# Designing a minibinder for a bacterial RNA 2',3'-cyclic phosphodiesterase

Target sequence: MSKPNWFVGIPIPGVELAARIPEPPSGIRRFHAQDLHLTVAFLGTCGEERARAGWDALVWTVPALDVTFGAIVPMGNPRRYSALSAVLDEGRDAVEAAMTASRDAICDAAGAARELRPAKAHVTVARPARSTTDGERRLALRWASAIDLRGVRVRLSEAALYTWNDDRASRLFRAVATRAFPP

Starting binder: SFDFLFDLDEEDVKEFKEEFDELKEEYDVDDKRIIKDLLYAKSGNNGDIDQEEVEEFVEELLEMMKKIQ

The predicted pose of the binder on its target:
Amino acid sequence: MSKPNWFVGIPIPGVELAARIPEPPSGIRRFHAQDLHLTVAFLGTCGEERARAGWDALVWTVPALDVTFGAIVPMGNPRRYSALSAVLDEGRDAVEAAMTASRDAICDAAGAARELRPAKAHVTVARPARSTTDGERRLALRWASAIDLRGVRVRLSEAALYTWNDDRASRLFRAVATRAFPP
Amino acid sequence: SFDFLFDLDEEDVKEFKEEFDELKEEYDVDDKRIIKDLLYAKSGNNGDIDQEEVEEFVEELLEMMKKIQ
């Protein structure tokens, strides 16, 4: 039995973004629109009590804002990536500054390890499956490179404490708490 | 989620080791923590990753990196 992950994230209103992402080639699983999010702090399998302690330590001072998206790129090595993600374009600096200012306190309060890398505001839209071949990954890069997110604009207005959904065939994640951004 | 790591050729492991060495020089943390951070970043910081699978891959990646010196 796998233990669920916990994380603090920003739900991405996904209808328009998901509408721009066509059916992927074999071996690639597209995220459901309701699973789209931007991770602020990853807490791992810390359990609910520790996750809620991390959640209570969240300080987010950036008001609700509109964001846009850049190209969908592989995370890490293009031959062996495990995620295809859109990096924020407009609003990126504000979101990354807020992530940088808030995430260590969340991790510390949850007893989770701090992230080593600088904050990167991005949204994973698709992932290869466990059995995905090198050929399928290369085809997926061509598929991703043809996707144009220009003109997609979404409003970020809240943070959420996430864990795995009980029925993961329907949705990967569920929000167990939410908090609106300041006015 | 990380099955692609079991089929890595020598060049793939060298690339991973280069990233590992850069982080090891920058941060004073144990090897397993650095590898977990790299695996998480390669997933797009996505909470979908099964941590039991991560632990398995951490051990295998450590062994692969030792072999290539």

All structures and binding changes here are computer predictions, not laboratory measurements.

## Step 1: D7->Y/D37->I

Binder loop residue D7 hydrogen-bonds through its backbone to target R80. In helix 2, D37 forms a salt bridge with target R117, touches L116 and hydrogen-bonds to its backbone. What happens when both acids become hydrophobic?

Result: Predicted affinity decreases, and the starting design remains the incumbent. Y7 keeps the backbone bond, while I37 only rests against L116 and R117. Losing the polar contacts at 37 may be the cost, though neither mutation is tested alone.

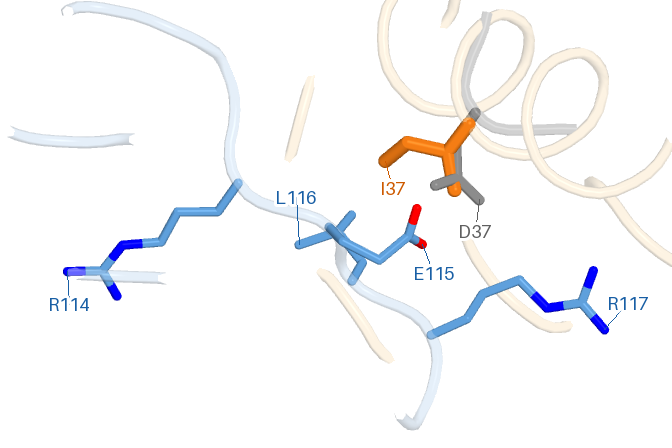
D37->I beside target residues R114 to R117, with the old side chain gray, the new one orange and the target's residues blue. Dashes in these pictures mark polar contacts in a single prediction; some don't hold up in repeat predictions, and the text doesn't count them.

## Step 2: A41->D

A41, in binder helix 2, lies against target R117. How does an acid fare here?

Result: The predicted gain is large, and this design becomes the incumbent. D41 keeps the packing and adds a salt bridge to R117. Pairing that positive charge is the likely benefit, perhaps helped by new backbone bonds from binder K42 to target A83 and binder N46 to target H37.

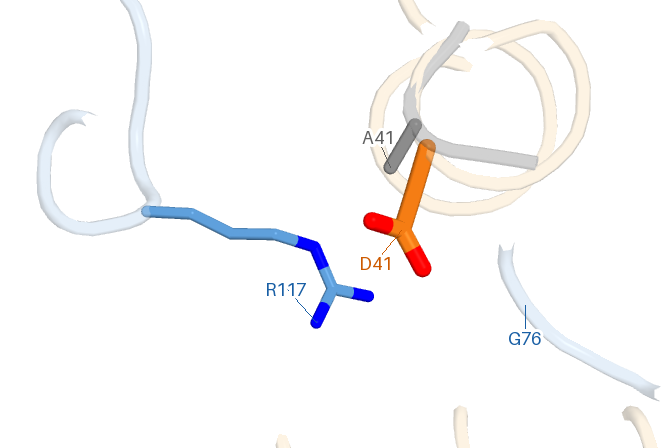
A41->D with target G76 and R117.

## Step 3: V29->W/I49->L

In the binder's loops, V29 touches target L116, and the backbone of I49 bonds to target N5. Does swapping these hydrophobic side chains matter?

Result: Predicted affinity is essentially unchanged, so the incumbent stays. W29 still touches L116 and L49 still bonds to N5, a backbone contact that probably depends little on the side chain.

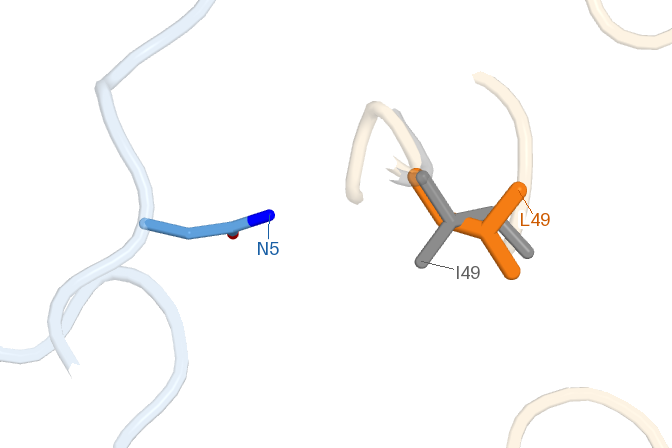
I49->L with target N5.

## Step 4: S43->A/D48->Q

S43, at the end of binder helix 2, grazes target S82, A83 and T124. Loop residue D48 forms salt bridges with target R127 and R168 and touches L172. What follows from removing a hydroxyl and a charge?

Result: The variant is predicted to bind far worse and is dropped. It has no reliable placement on the target, so its contacts cannot be read. Neutral glutamine cannot form salt bridges, a plausible cost, but the serine may matter too.

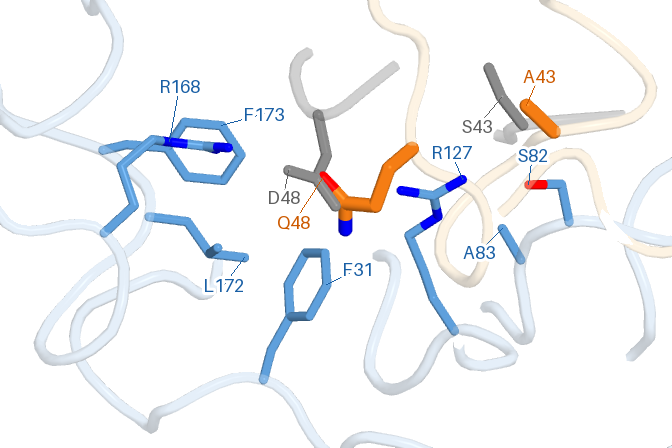
S43->A/D48->Q laid onto the earlier design's pose, with target S82, A83, R127 and R168 among the residues drawn.

## Step 5: R33->E/D41->E/D48->A/Q51->E

Binder R33, in helix 2, contacts target A113, R114 and L116. D41 pairs with target R117, and D48 with R127 and R168. In helix 3, Q51 bonds to target N5 and lies against F42 and T45. How does redistributing the charges play out?

Result: Predicted affinity falls sharply, and the incumbent stands. The binding geometry is too uncertain to interpret. Removing the acid at 48 is again a suspect, but any of the four mutations could contribute.

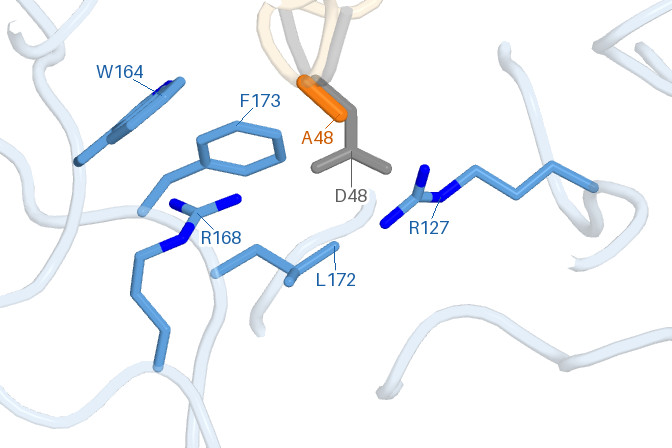
D48->A with target R127, W164, R168, L172 and F173.

## Step 6: E11->S

E11, in binder helix 1, only brushes target R79. What does a short, neutral side chain do here?

Result: There is a predicted loss, so E11 stays. S11 makes no lasting contact with the target. Such a slight contact hardly explains the outcome, although longer-range attraction between glutamate and the target's arginines might.

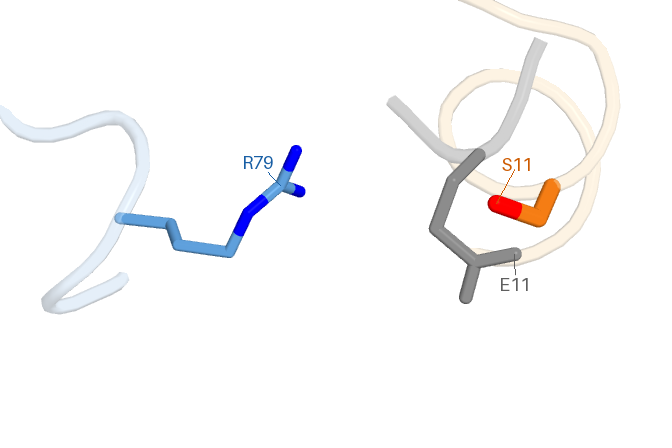
E11->S with target R79.

## Step 7: S1->T/D3->E/E15->H/N45->L

At the binder's N-terminus, S1 and D3 graze target R130. E15, in helix 1, forms a salt bridge with target R79. Loop residue N45 bonds to target T39 and E115 and touches F42. Where do these four mutations lead?

Result: They bring a large predicted loss and are discarded. T1 still grazes R130, but E3, H15 and L45 hold no stable contacts, and binder K42 loses its backbone bonds to target S82 and A83. Leucine may fit poorly into the polar setting at 45, though its effect is not isolated.

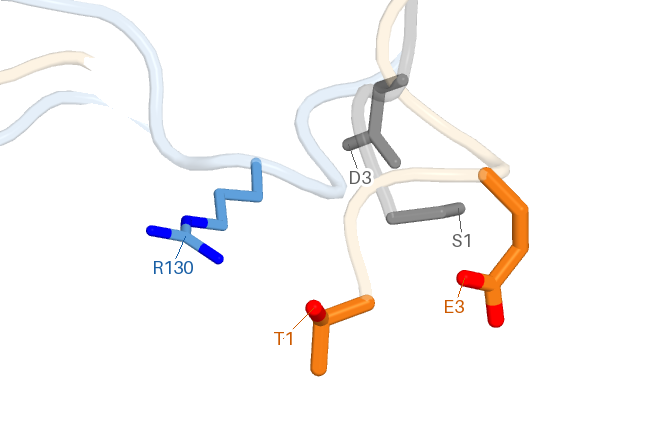
S1->T/D3->E near target R130, with the old binder laid onto the new pose.

## Step 8: D9->M/S43->L/D48->E/E52->I

Three of these binder residues touch the target only lightly: D9 at R79 and R80, S43 at S82, A83 and T124, and E52 at M1 and S2. D48 pairs with target R127 and R168. What comes of three hydrophobic side chains and a longer acid?

Result: Predicted binding is much weaker, with no dependable pose, and the incumbent is kept. Position 48 is still negative, so lost charge there is not the cause. This variant and that of step 4 both replace S43, hinting that the serine matters more than its contacts suggest.

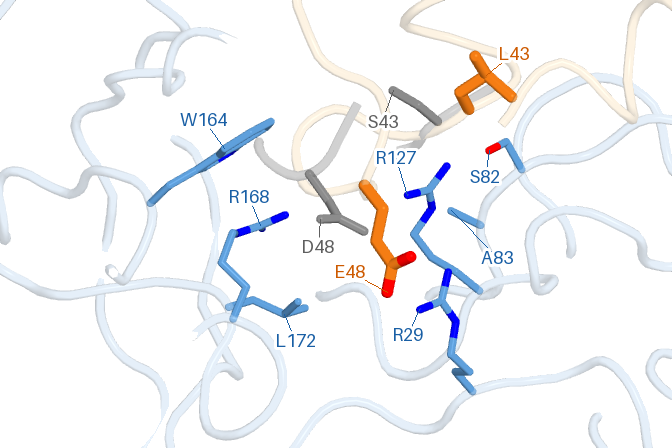
S43->L/D48->E laid onto the earlier design's pose, with target R29, S82, A83, R127 and R168 among the residues drawn.

## Step 9: D9->E/I49->F

Binder loop residue D9 sits at the fringe of target R79 and R80, and I49 bonds to target N5 through its backbone. What is the effect of enlarging both?

Result: Predicted affinity barely moves, and neither mutation is kept. E9 loses its faint contact, while F49 preserves the bond to N5. As in step 3, position 49 seems to accept different hydrophobic shapes.

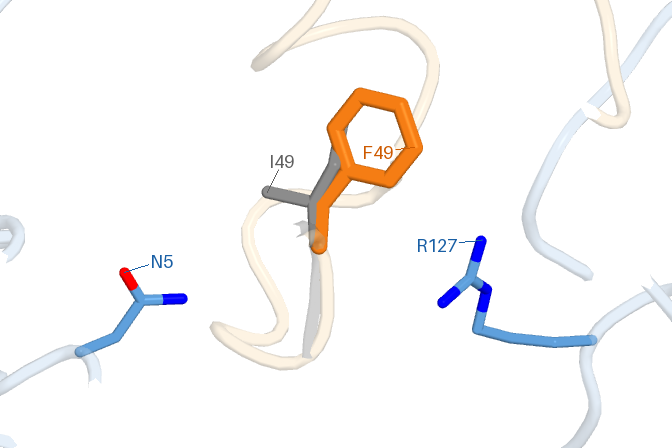
I49->F with target N5 and R127.

## Step 10: D7->F/D37->N/N45->G/N46->D

Binder D7 bonds to target R80, and D37 touches L116 and pairs with R117. N45 contacts target T39, F42 and E115, while its loop neighbor N46 touches F31 and bonds to H37 and T124. How does this combination compare?

Result: It is predicted to bind worse, leaving the incumbent in place. D46 gains a salt bridge to R127, and N37 bonds to E115 and the L116 backbone. However, F7 only skims R80, G45 keeps just the backbone bond to T39, and binder D12 and E15 lose salt bridges to R80 and R79, respectively. These losses may outweigh the additions.

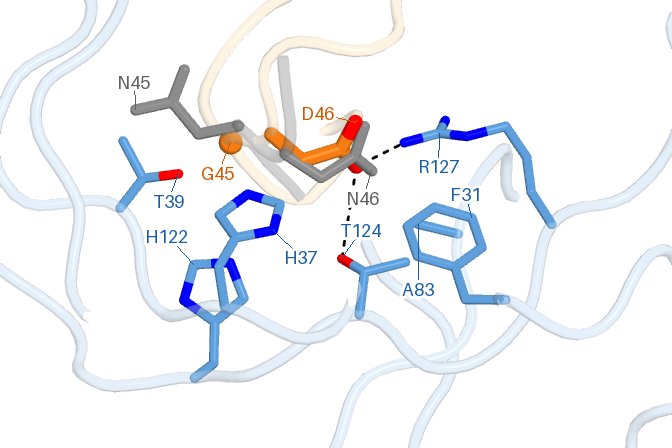
N45->G/N46->D with target F31, H37, T39, A83, H122, T124 and R127.

## Step 11: D37->Q/N46->D

Binder D37 lies against target L116 and pairs with R117, and N46 contacts target F31, H37 and T124. What happens when one gives up a charge and the other takes one on?

Result: Predicted affinity increases, making this the incumbent. Q37 hydrogen-bonds to target E115 while resting on L116 and R117. D46 keeps the bonds to H37 and T124 and pairs with R127. An amide beside a glutamate and an acid beside an arginine both make chemical sense, but the credit cannot be divided.

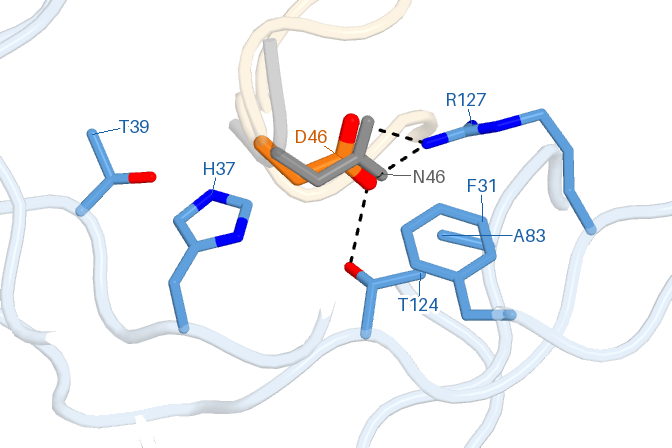
N46->D with target F31, H37, T39, A83, T124 and R127.

## Step 12: D3->V/E26->F/R33->H/D50->F

Binder D3 pairs with target R130, while E26, in helix 1, has no regular partner. R33 touches target L116 and bonds to the R114 backbone. Loop residue D50 bonds to target S2 and touches W164. How does the design respond to losing four charges?

Result: Predicted affinity drops steeply, so all four mutations are rejected. H33 keeps the arginine's contacts and F26 finds no partner. V3 and F50 still touch the target but lose their polar bonds. Removing three acids may weaken attraction to this arginine-rich surface.

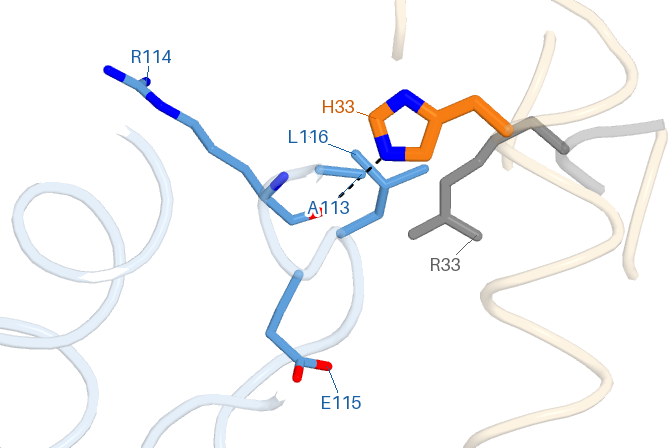
R33->H with target A113, R114, E115 and L116.

## Step 13: F4->N/L8->M/D12->E/D48->S

Binder F4 lies against target R80, Y81, S82 and R137, and L8 against R80. D12, in helix 1, pairs with target R79 and R80. D48 now pairs with target R29, R127 and R168 and touches L172 and F173. What do these replacements do?

Result: The design shows a predicted loss, and the incumbent holds. N4 contacts R80 and R137, M8 just reaches R80, and E12 keeps both salt bridges. S48 merely touches R127, making its lost charge the leading suspect.

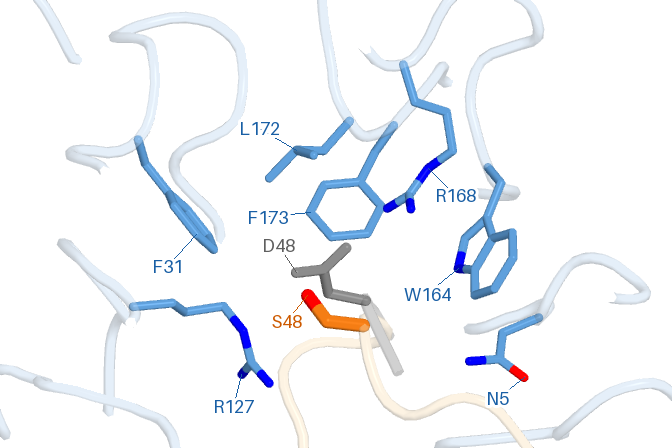
D48->S with target N5, F31, R127, W164, R168, L172 and F173.

## Step 14: F4->N/R33->E

Binder F4 packs against target R80, Y81, S82 and R137, with a backbone bond to R80. R33 touches target L116 and bonds to the R114 backbone. What if one loses its ring and the other reverses charge?

Result: Predicted binding stays about level, and the incumbent is retained. N4 touches only R137, and E33 only A113. Unless the effects cancel, neither original side chain is essential, which points toward the other mutations in steps 5 and 13.

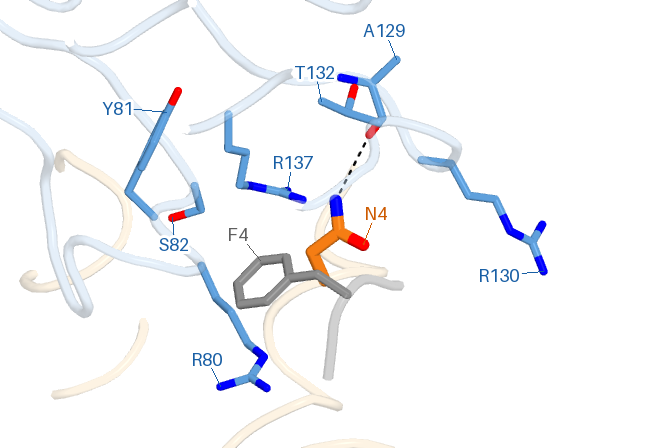
F4->N with target R80, Y81, S82, A129, R130, T132 and R137.

## Step 15: Q37->H

Binder Q37 hydrogen-bonds to target E115 and lies against L116 and R117. How does histidine compare?

Result: The predicted loss is large, so Q37 remains. The histidine still touches L116 and R117 but misses the bond to E115. Its rigid ring may be unable to position a hydrogen-bond donor as flexible glutamine does.

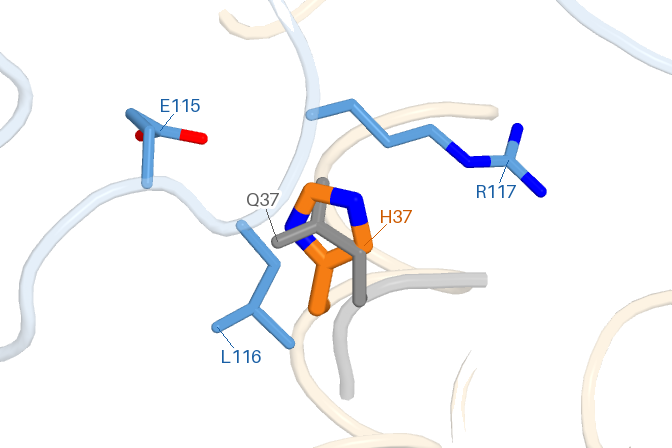
Q37->H with target E115, L116 and R117.

## Step 16: L8->I/Y40->R/D48->E/D50->P

Binder L8 touches target R80, and Y40, in helix 2, rests on target F42. D48 pairs with target R29, R127 and R168, while D50 contacts S2 and W164. How does this set fare?

Result: The variant is predicted to bind better and becomes the incumbent. R40 keeps the contact with F42 and adds a salt bridge to E115, a plausible but unisolated source of the gain. E48 pairs with R29 and R127, so glutamate can serve here despite step 8. P50 touches W164, and I8 has no persistent contact.

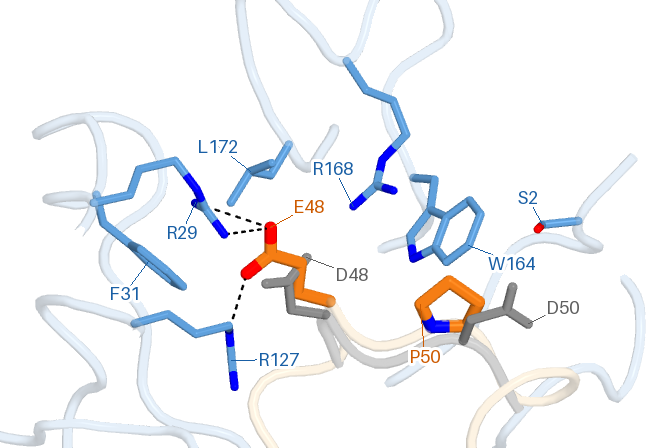
D48->E/D50->P with target S2, R29, F31, R127, W164, R168 and L172.

## What this target wants

The best design comes from step 16 and is predicted to bind far better than the start. It carries L8->I/D37->Q/Y40->R/A41->D/N46->D/D48->E/D50->P.

Final binder: SFDFLFDIDEEDVKEFKEEFDELKEEYDVDDKRIIKQLLRDKSGNDGEIPQEEVEEFVEELLEMMKKIQ

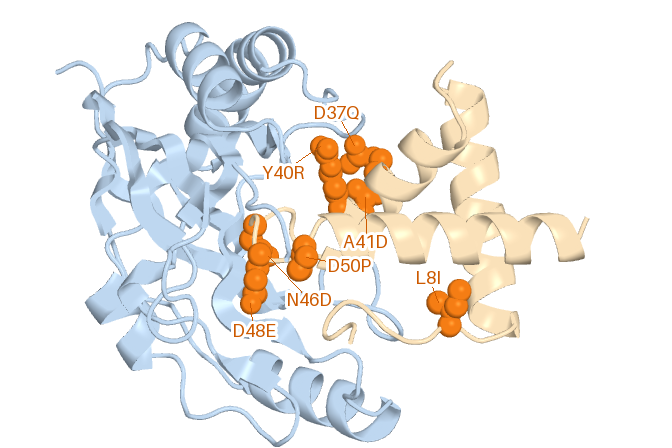
The whole final complex, with the target pale blue, the binder pale orange and side chains that differ from the start as orange spheres.

The predictions favor an interface carried by binder helix 2 and the following loop, with acids facing the target's arginines. The clearest case is aspartate at binder position 41, opposite target R117. Aspartate at 46 and either acid at 48 pair with target R127, while binder E11, D12 and E15 face target R79 and R80.

Near target E115 the preference shifts to hydrogen-bond donors: glutamine at binder position 37, asparagine at 45 and, as part of a favorable combination, arginine at 40. Binder residues 42 to 47 and 49 also bond to the target through their backbones. Position 49 accepts isoleucine, leucine or phenylalanine, and positions 4, 29 and 33 appear to allow some change.

The predictions argue most directly against histidine at 37 and serine at 11. On evidence from combined mutations, they also disfavor isoleucine at 37, a neutral residue at 48, replacing S43 or N45, and trading several acids for hydrophobic side chains.